# Designing a nanobody against RraB

Target, the ribonuclease E inhibitor RraB from Pseudoalteromonas: MMEEFPNDDDGRTLKELAQYGIKTGSKIDIEFYCYAKDLTTAKSICDEKFVSDNYETDIFENEEADSSLESISVYFKKNVILNYENVINEQLELNRILSEFGTKCDGWGALIDSPNS

Starting nanobody, numbered sequentially along its chain: QVQLQESGGGLVQPGGSLRLSCTASESLSVFDYMGWYRQISGKERELVARIWIYYVRSDYSDSVKGRFTITRDNTKNTVYLQMNSLKRGDTAVYYCNAKYADPSRSDSIWGQGTQVTVSS

Here is the predicted structure of the unmutated complex.
Amino acid sequence: MMEEFPNDDDGRTLKELAQYGIKTGSKIDIEFYCYAKDLTTAKSICDEKFVSDNYETDIFENEEADSSLESISVYFKKNVILNYENVINEQLELNRILSEFGTKCDGWGALIDSPNS
Amino acid sequence: QVQLQESGGGLVQPGGSLRLSCTASESLSVFDYMGWYRQISGKERELVARIWIYYVRSDYSDSVKGRFTITRDNTKNTVYLQMNSLKRGDTAVYYCNAKYADPSRSDSIWGQGTQVTVSS
């Protein structure tokens, strides 16, 4: 039914992707994300050379929050061979860069075609 | 207009668990994301957790990461928030929220809120 995955957030994400038919070993676009303290920081992260060379980026401003905390997200899209090691290594590389901006990768995900339609 | 119906709030001791549910009046596929916000008395409303409907991806605030889990059941048009290891600081009104996937529909949709009280 499903592959054996580590019992952590990354393993759970891989397990759920498998339930939507996206198996390890597939080459897919995945998106990592972080929170940025303000829009200037978010734009600076996107302009950082390692980031711009390796990822397609986007900025999301959450207008529903009354508070500025976690109101700005930066997304980092990259085509990868999907497996646990690759997702961990990408997050480690991103975190080295993001630490210079006072933030960290908070997770990742992948697009699915249809949520059980 | 889509309606959101919340349930599952209540009174619990520190260290306890609660599961909130939010059922939409139509398919979750009409939304870009759904999530939970909370308003602690005297403070501004803050994000708790968000699930992106067309992705496998969930976002959490730092204050709940590792303790709360957002999940969904697409066949029941329902999103859940499993809250474990509850602390007195989690006492708040919790609101279900949804945002339409169609960019021409800018309105956010909110539930009426459900009270969670963590007290001994």

All structures and binding effects here come from computer predictions rather than measurements.

## Step 1

What does W52F/I53F do in the binder's CDR2? It is expected to hurt badly. In the starting template, binder W52 rests on target F60 and binder I53 on target P115. The variant has no reliable placement, and either change could be responsible.

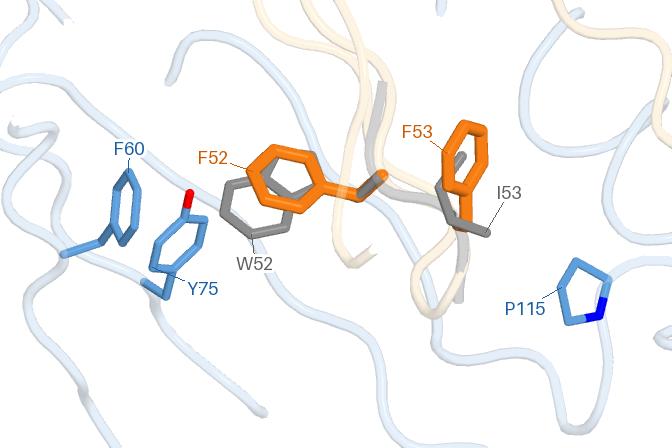
W52F/I53F overlaid on the template's pose, with old side chains gray, new ones orange and target F60, Y75 and P115 blue. In every panel, a dashed line is a polar contact in that particular model; the text follows the consensus of the predictions, so the two can differ.

## Step 2

How does S108D in CDR3 fare? It ranks far worse than the template. Binder S108 hydrogen-bonds to target E64, whereas the variant finds no convincing fit. Repulsion between the two carboxylates is a plausible cause.

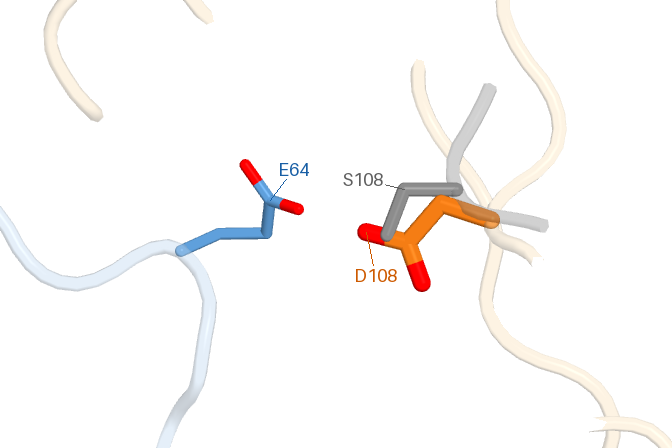
S108D beside target E64.

## Step 3

What follows from W52V/Y54F in CDR2? The predicted effect is strongly negative. Valine removes the ring lying against target F60. Phenylalanine could in principle keep binder Y54's backbone hydrogen bond to target I112 and its contact with P115, but the modelled complex is uncertain and neither change is isolated.

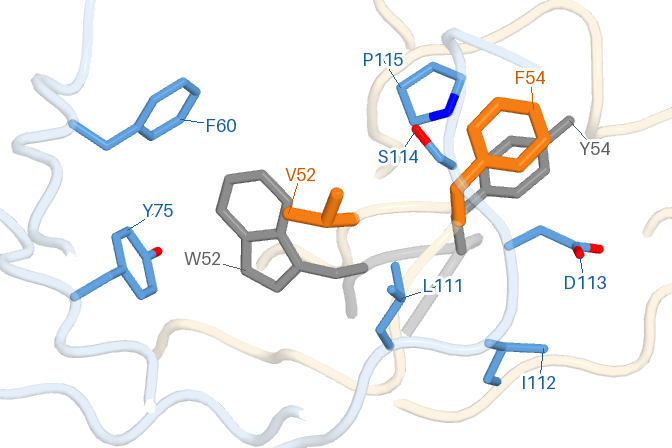
W52V/Y54F near target F60, I112 and P115.

## Step 4

What happens with S58F in CDR2? It is expected to help greatly, and this design becomes the template. Binder residue 58 keeps its backbone hydrogen bond to target Y33, while the new ring lies against R12 and E16 on a target helix, probably covering their hydrocarbon stems.

Binder Y60 and the backbone of I70 also gain hydrogen bonds to target R12. These gains seem to outweigh losing binder Y37's hydrogen bond to target N62 and binder K65's salt bridge to target D106.

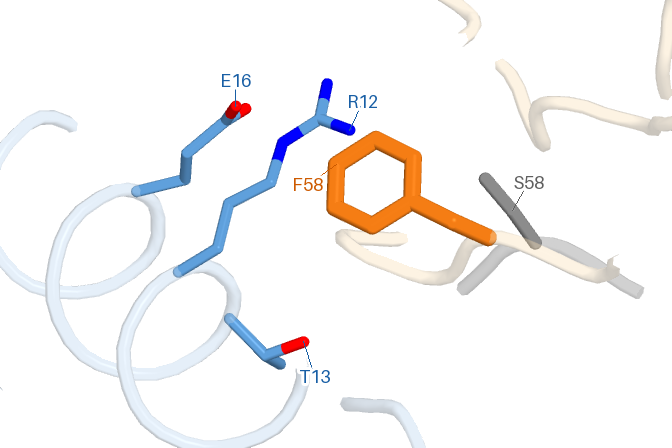
S58F with target R12, T13 and E16.

## Step 5

How does W52Y compare? It scores below the template. Binder W52 now only grazes target Y75, and tyrosine makes no lasting contact. Binder R50 also loses its hydrogen bond to target Y35, so tryptophan may matter by supporting its neighbours.

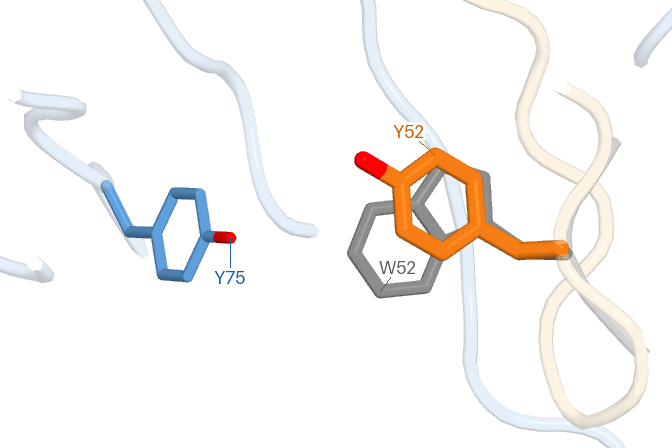
W52Y near target Y75.

## Step 6

What is the effect of Y54W/D59N in CDR2? The variant is expected to be a stronger binder, and both changes enter the template. Binder W54 keeps the backbone bond to target I112 and spreads its larger ring over S114 and P115. Binder residue 59 loses its charge and stays against target Y33, but its hydrogen bond moves from there to target Y75. Either change could supply the gain.

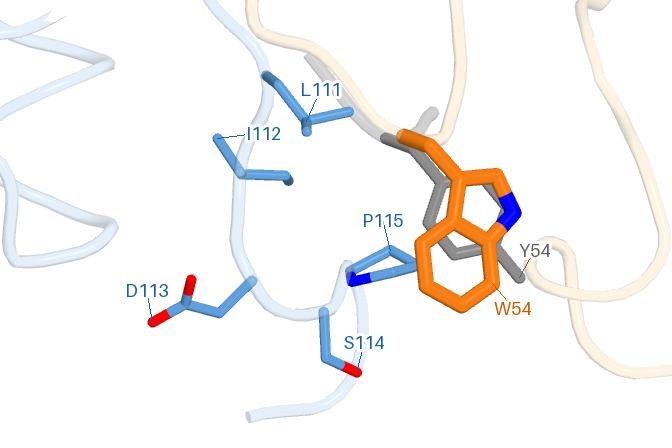
Y54W beside target I112, S114 and P115.

## Step 7

Where does V56K/S108Y rank? It scores far below the template, with no dependable binding mode. Binder V56 nestles among target T13, E16, L17 and Y20, a partly hydrophobic site that may not accommodate a long, charged lysine. Tyrosine might also disrupt binder S108's hydrogen bond to target E64.

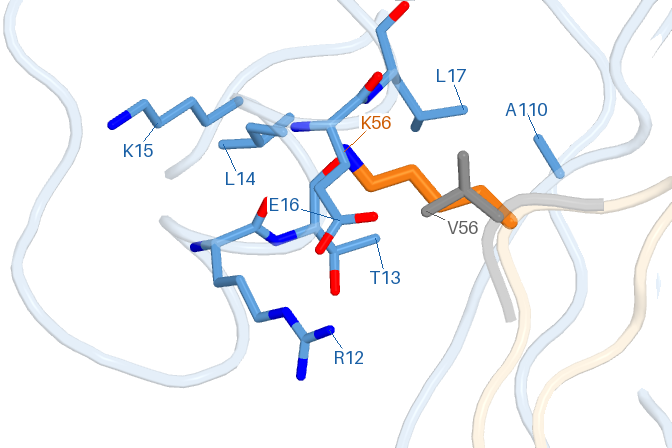
V56K overlaid on the template's pose near target T13, E16, L17 and A110.

## Step 8

What about Y55L/V56Y in CDR2? The predicted effect is large and negative, leaving the binder's position unresolved. Leucine removes the ring that binder Y55 lays on target A110 and L111, while tyrosine at 56 may be too bulky for valine's place against the target helix.

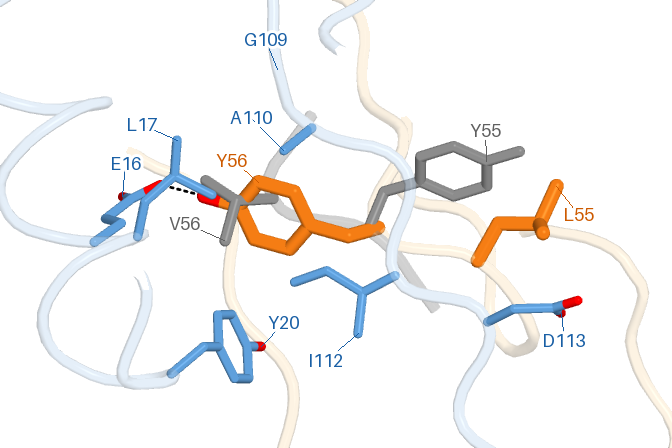
Y55L/V56Y near target E16, L17, Y20 and A110.

## Step 9

How does the design respond to I53E/W54N? It is expected to be a much weaker binder, and no credible complex emerges. Binder I53 and W54 both touch target P115, whose nonpolar ring probably suits them better than it suits a carboxylate and a small amide.

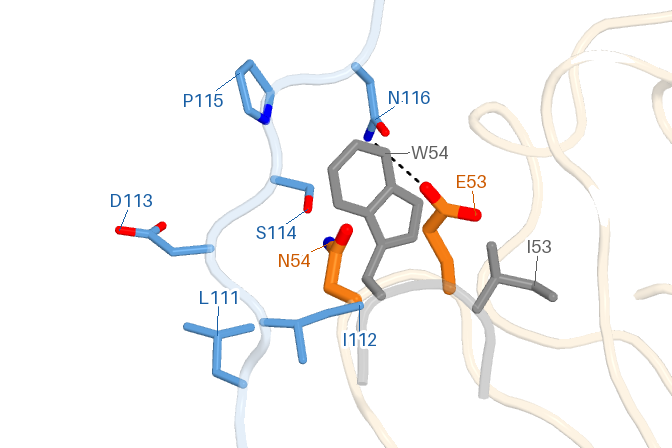
I53E/W54N beside the target loop from L111 to N116.

## Step 10

What does Y55S/N59L bring? The pair is expected to hurt severely, and the docking becomes uncertain. Serine is too small to replace binder Y55 against target A110 and L111, and leucine cannot make binder N59's hydrogen bond to target Y75. Their separate costs are unknown.

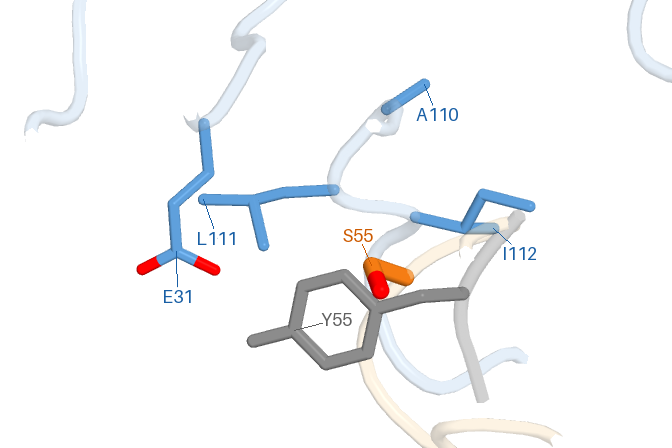
Y55S with target E31, A110, L111 and I112.

## Step 11

How does N59T perform alone? It ranks worse than the template. Threonine still contacts target Y33 but drops the hydrogen bond to target Y75. Binder Y33 and Y37 also lose packing against target E64, so the cost may be spread across the interface.

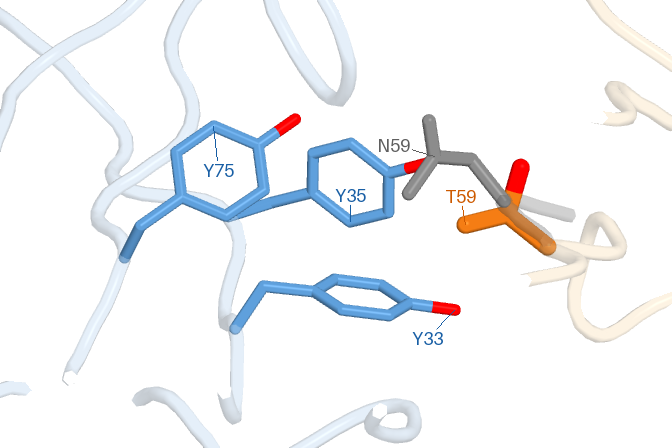
N59T among target Y33, Y35 and Y75.

## Step 12

What comes of I53T/Y55F? It ranks far worse, with no trustworthy arrangement of the two proteins. Threonine offers target P115 less nonpolar surface than isoleucine does. Phenylalanine retains the ring that meets target A110 and L111, so the template's contacts do not readily explain such a large drop.

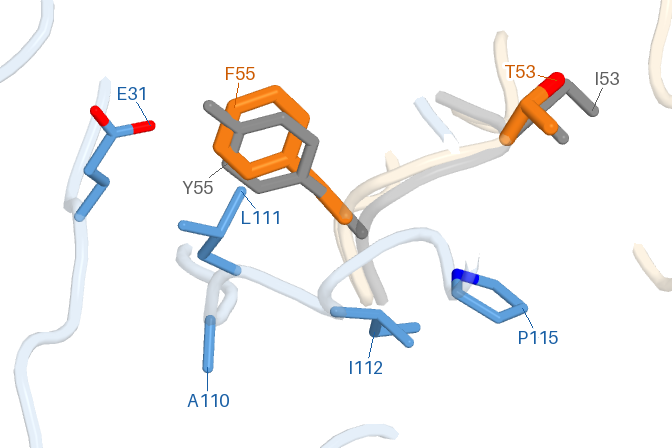
I53T/Y55F near target E31, A110, L111 and P115.

## Step 13

Does R50G/N59S in CDR2 make a difference? Its predicted effect is negative. Glycine gives up binder R50's contact with target F60, while serine loses the bond to target Y75 and only brushes target Y33 and Y35. The binder's own Y33 also loses its hold on target F60 and E64.

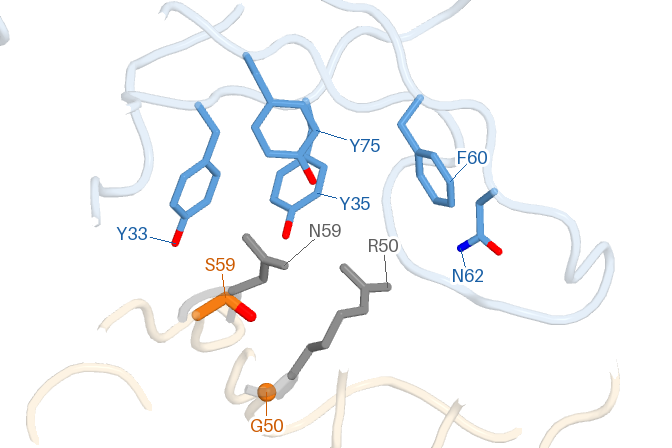
R50G/N59S with target Y33, Y35, F60 and Y75.

## Step 14

How does N59I/S108H turn out? It scores above the template and replaces it. Binder I59 trades asparagine's contacts for light touches on target Y35, L69 and D106. Binder H108 hydrogen-bonds to target E63, where serine reached E64.

The surrounding contacts shift too. Binder Y33 leaves target F60 and E64, and binder L47 meets target L69. Target D66 gains a hydrogen bond from binder Y37 and a salt bridge from binder R50. This new fit to the acidic loop may explain the gain.

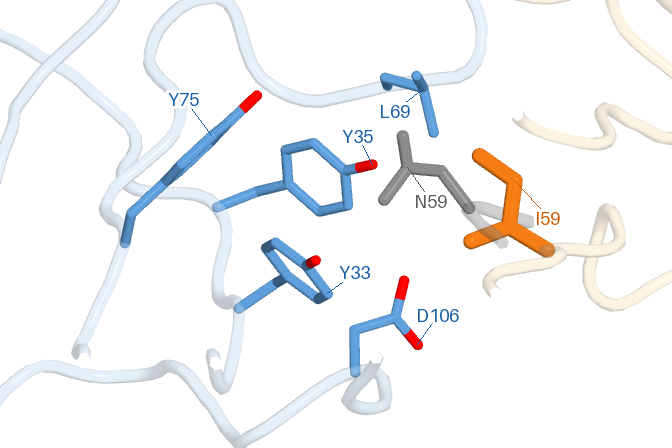
N59I near target Y35, L69 and D106.

## Step 15

What results from I53K/Y55I? The variant is expected to be a far weaker binder and cannot be placed reliably. Lysine puts a charge where binder I53 meets target P115. Isoleucine at 55 lacks both the ring that covers target E31, A110 and L111 and the hydroxyl for the template's hydrogen bond to E31.

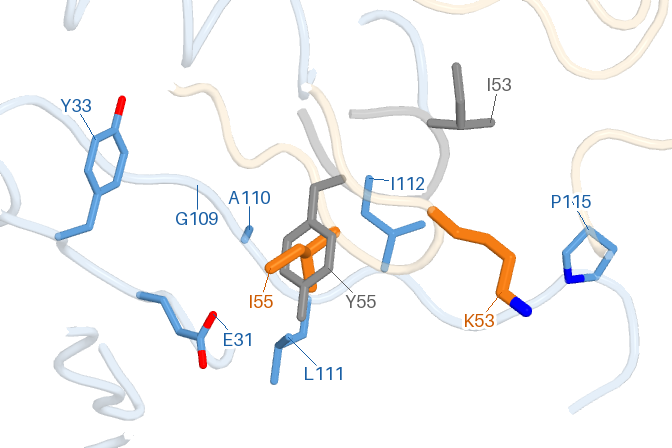
I53K/Y55I with target E31, A110, L111 and P115.

## Step 16

What if I59N restores asparagine while H108 stays? The design scores far below the template, so I59 is kept. Asparagine gains a hydrogen bond to target Y35, but binder Y55 loses packing against target E31, binder F58 leaves target D9, and binder H108 loses its bond to target E63. Isoleucine therefore matters in this setting, perhaps through the binder's overall seating, since its own contacts are slight.

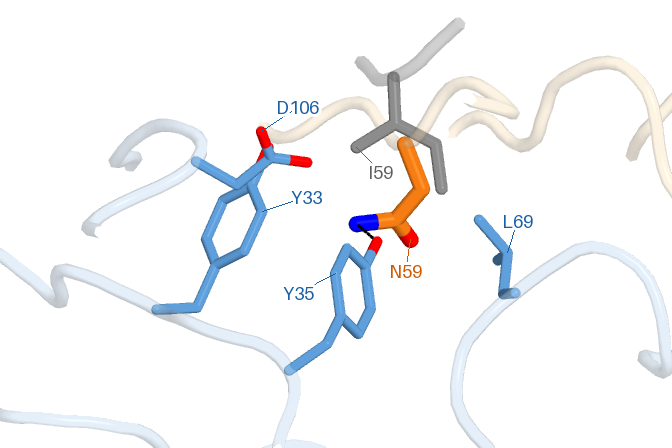
I59N among target Y33, Y35, L69 and D106.

## What the predictions favor

The best design comes from step 14, carries Y54W/S58F/D59I/S108H and ranks far better than the start.

Its sequence is: QVQLQESGGGLVQPGGSLRLSCTASESLSVFDYMGWYRQISGKERELVARIWIWYVRFIYSDSVKGRFTITRDNTKNTVYLQMNSLKRGDTAVYYCNAKYADPSRSDHIWGQGTQVTVSS

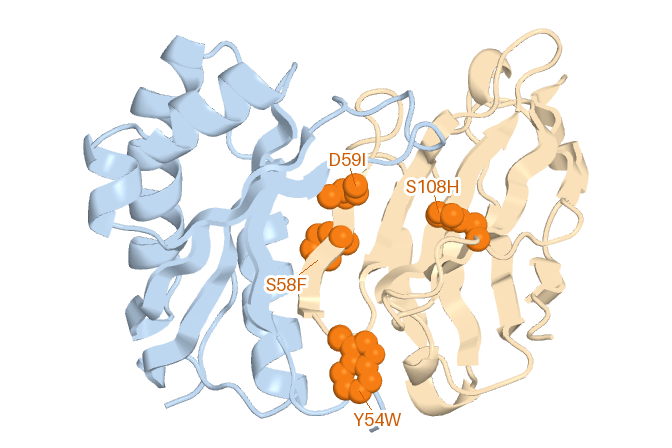
The final complex, with the target pale blue, the binder pale orange and side chains that differ from the start as orange spheres.

The predictions favor an interface carried by CDR2, with binder residues 54 and 56 pairing backbone to backbone with target I112 and A110. Binder I53 and W54 offer nonpolar surface to target P115, binder Y55 offers a ring and hydroxyl near target E31, and compact V56 fits against the target helix. An aromatic ring at binder position 58, on that same helix, gives the clearest single gain.

Around this core, the models prefer tryptophan at binder position 52 and isoleucine at 59 when paired with H108. Hydrogen-bond donors or positive groups, here binder Y37, R50 and H108, suit the target's acidic loop at E63 and D66.

The predictions argue against an acid at binder position 108. They also disfavor polar replacements at 53 and 54, losing tyrosine at 55, and bulk or charge at 56, though these warnings rest on paired changes.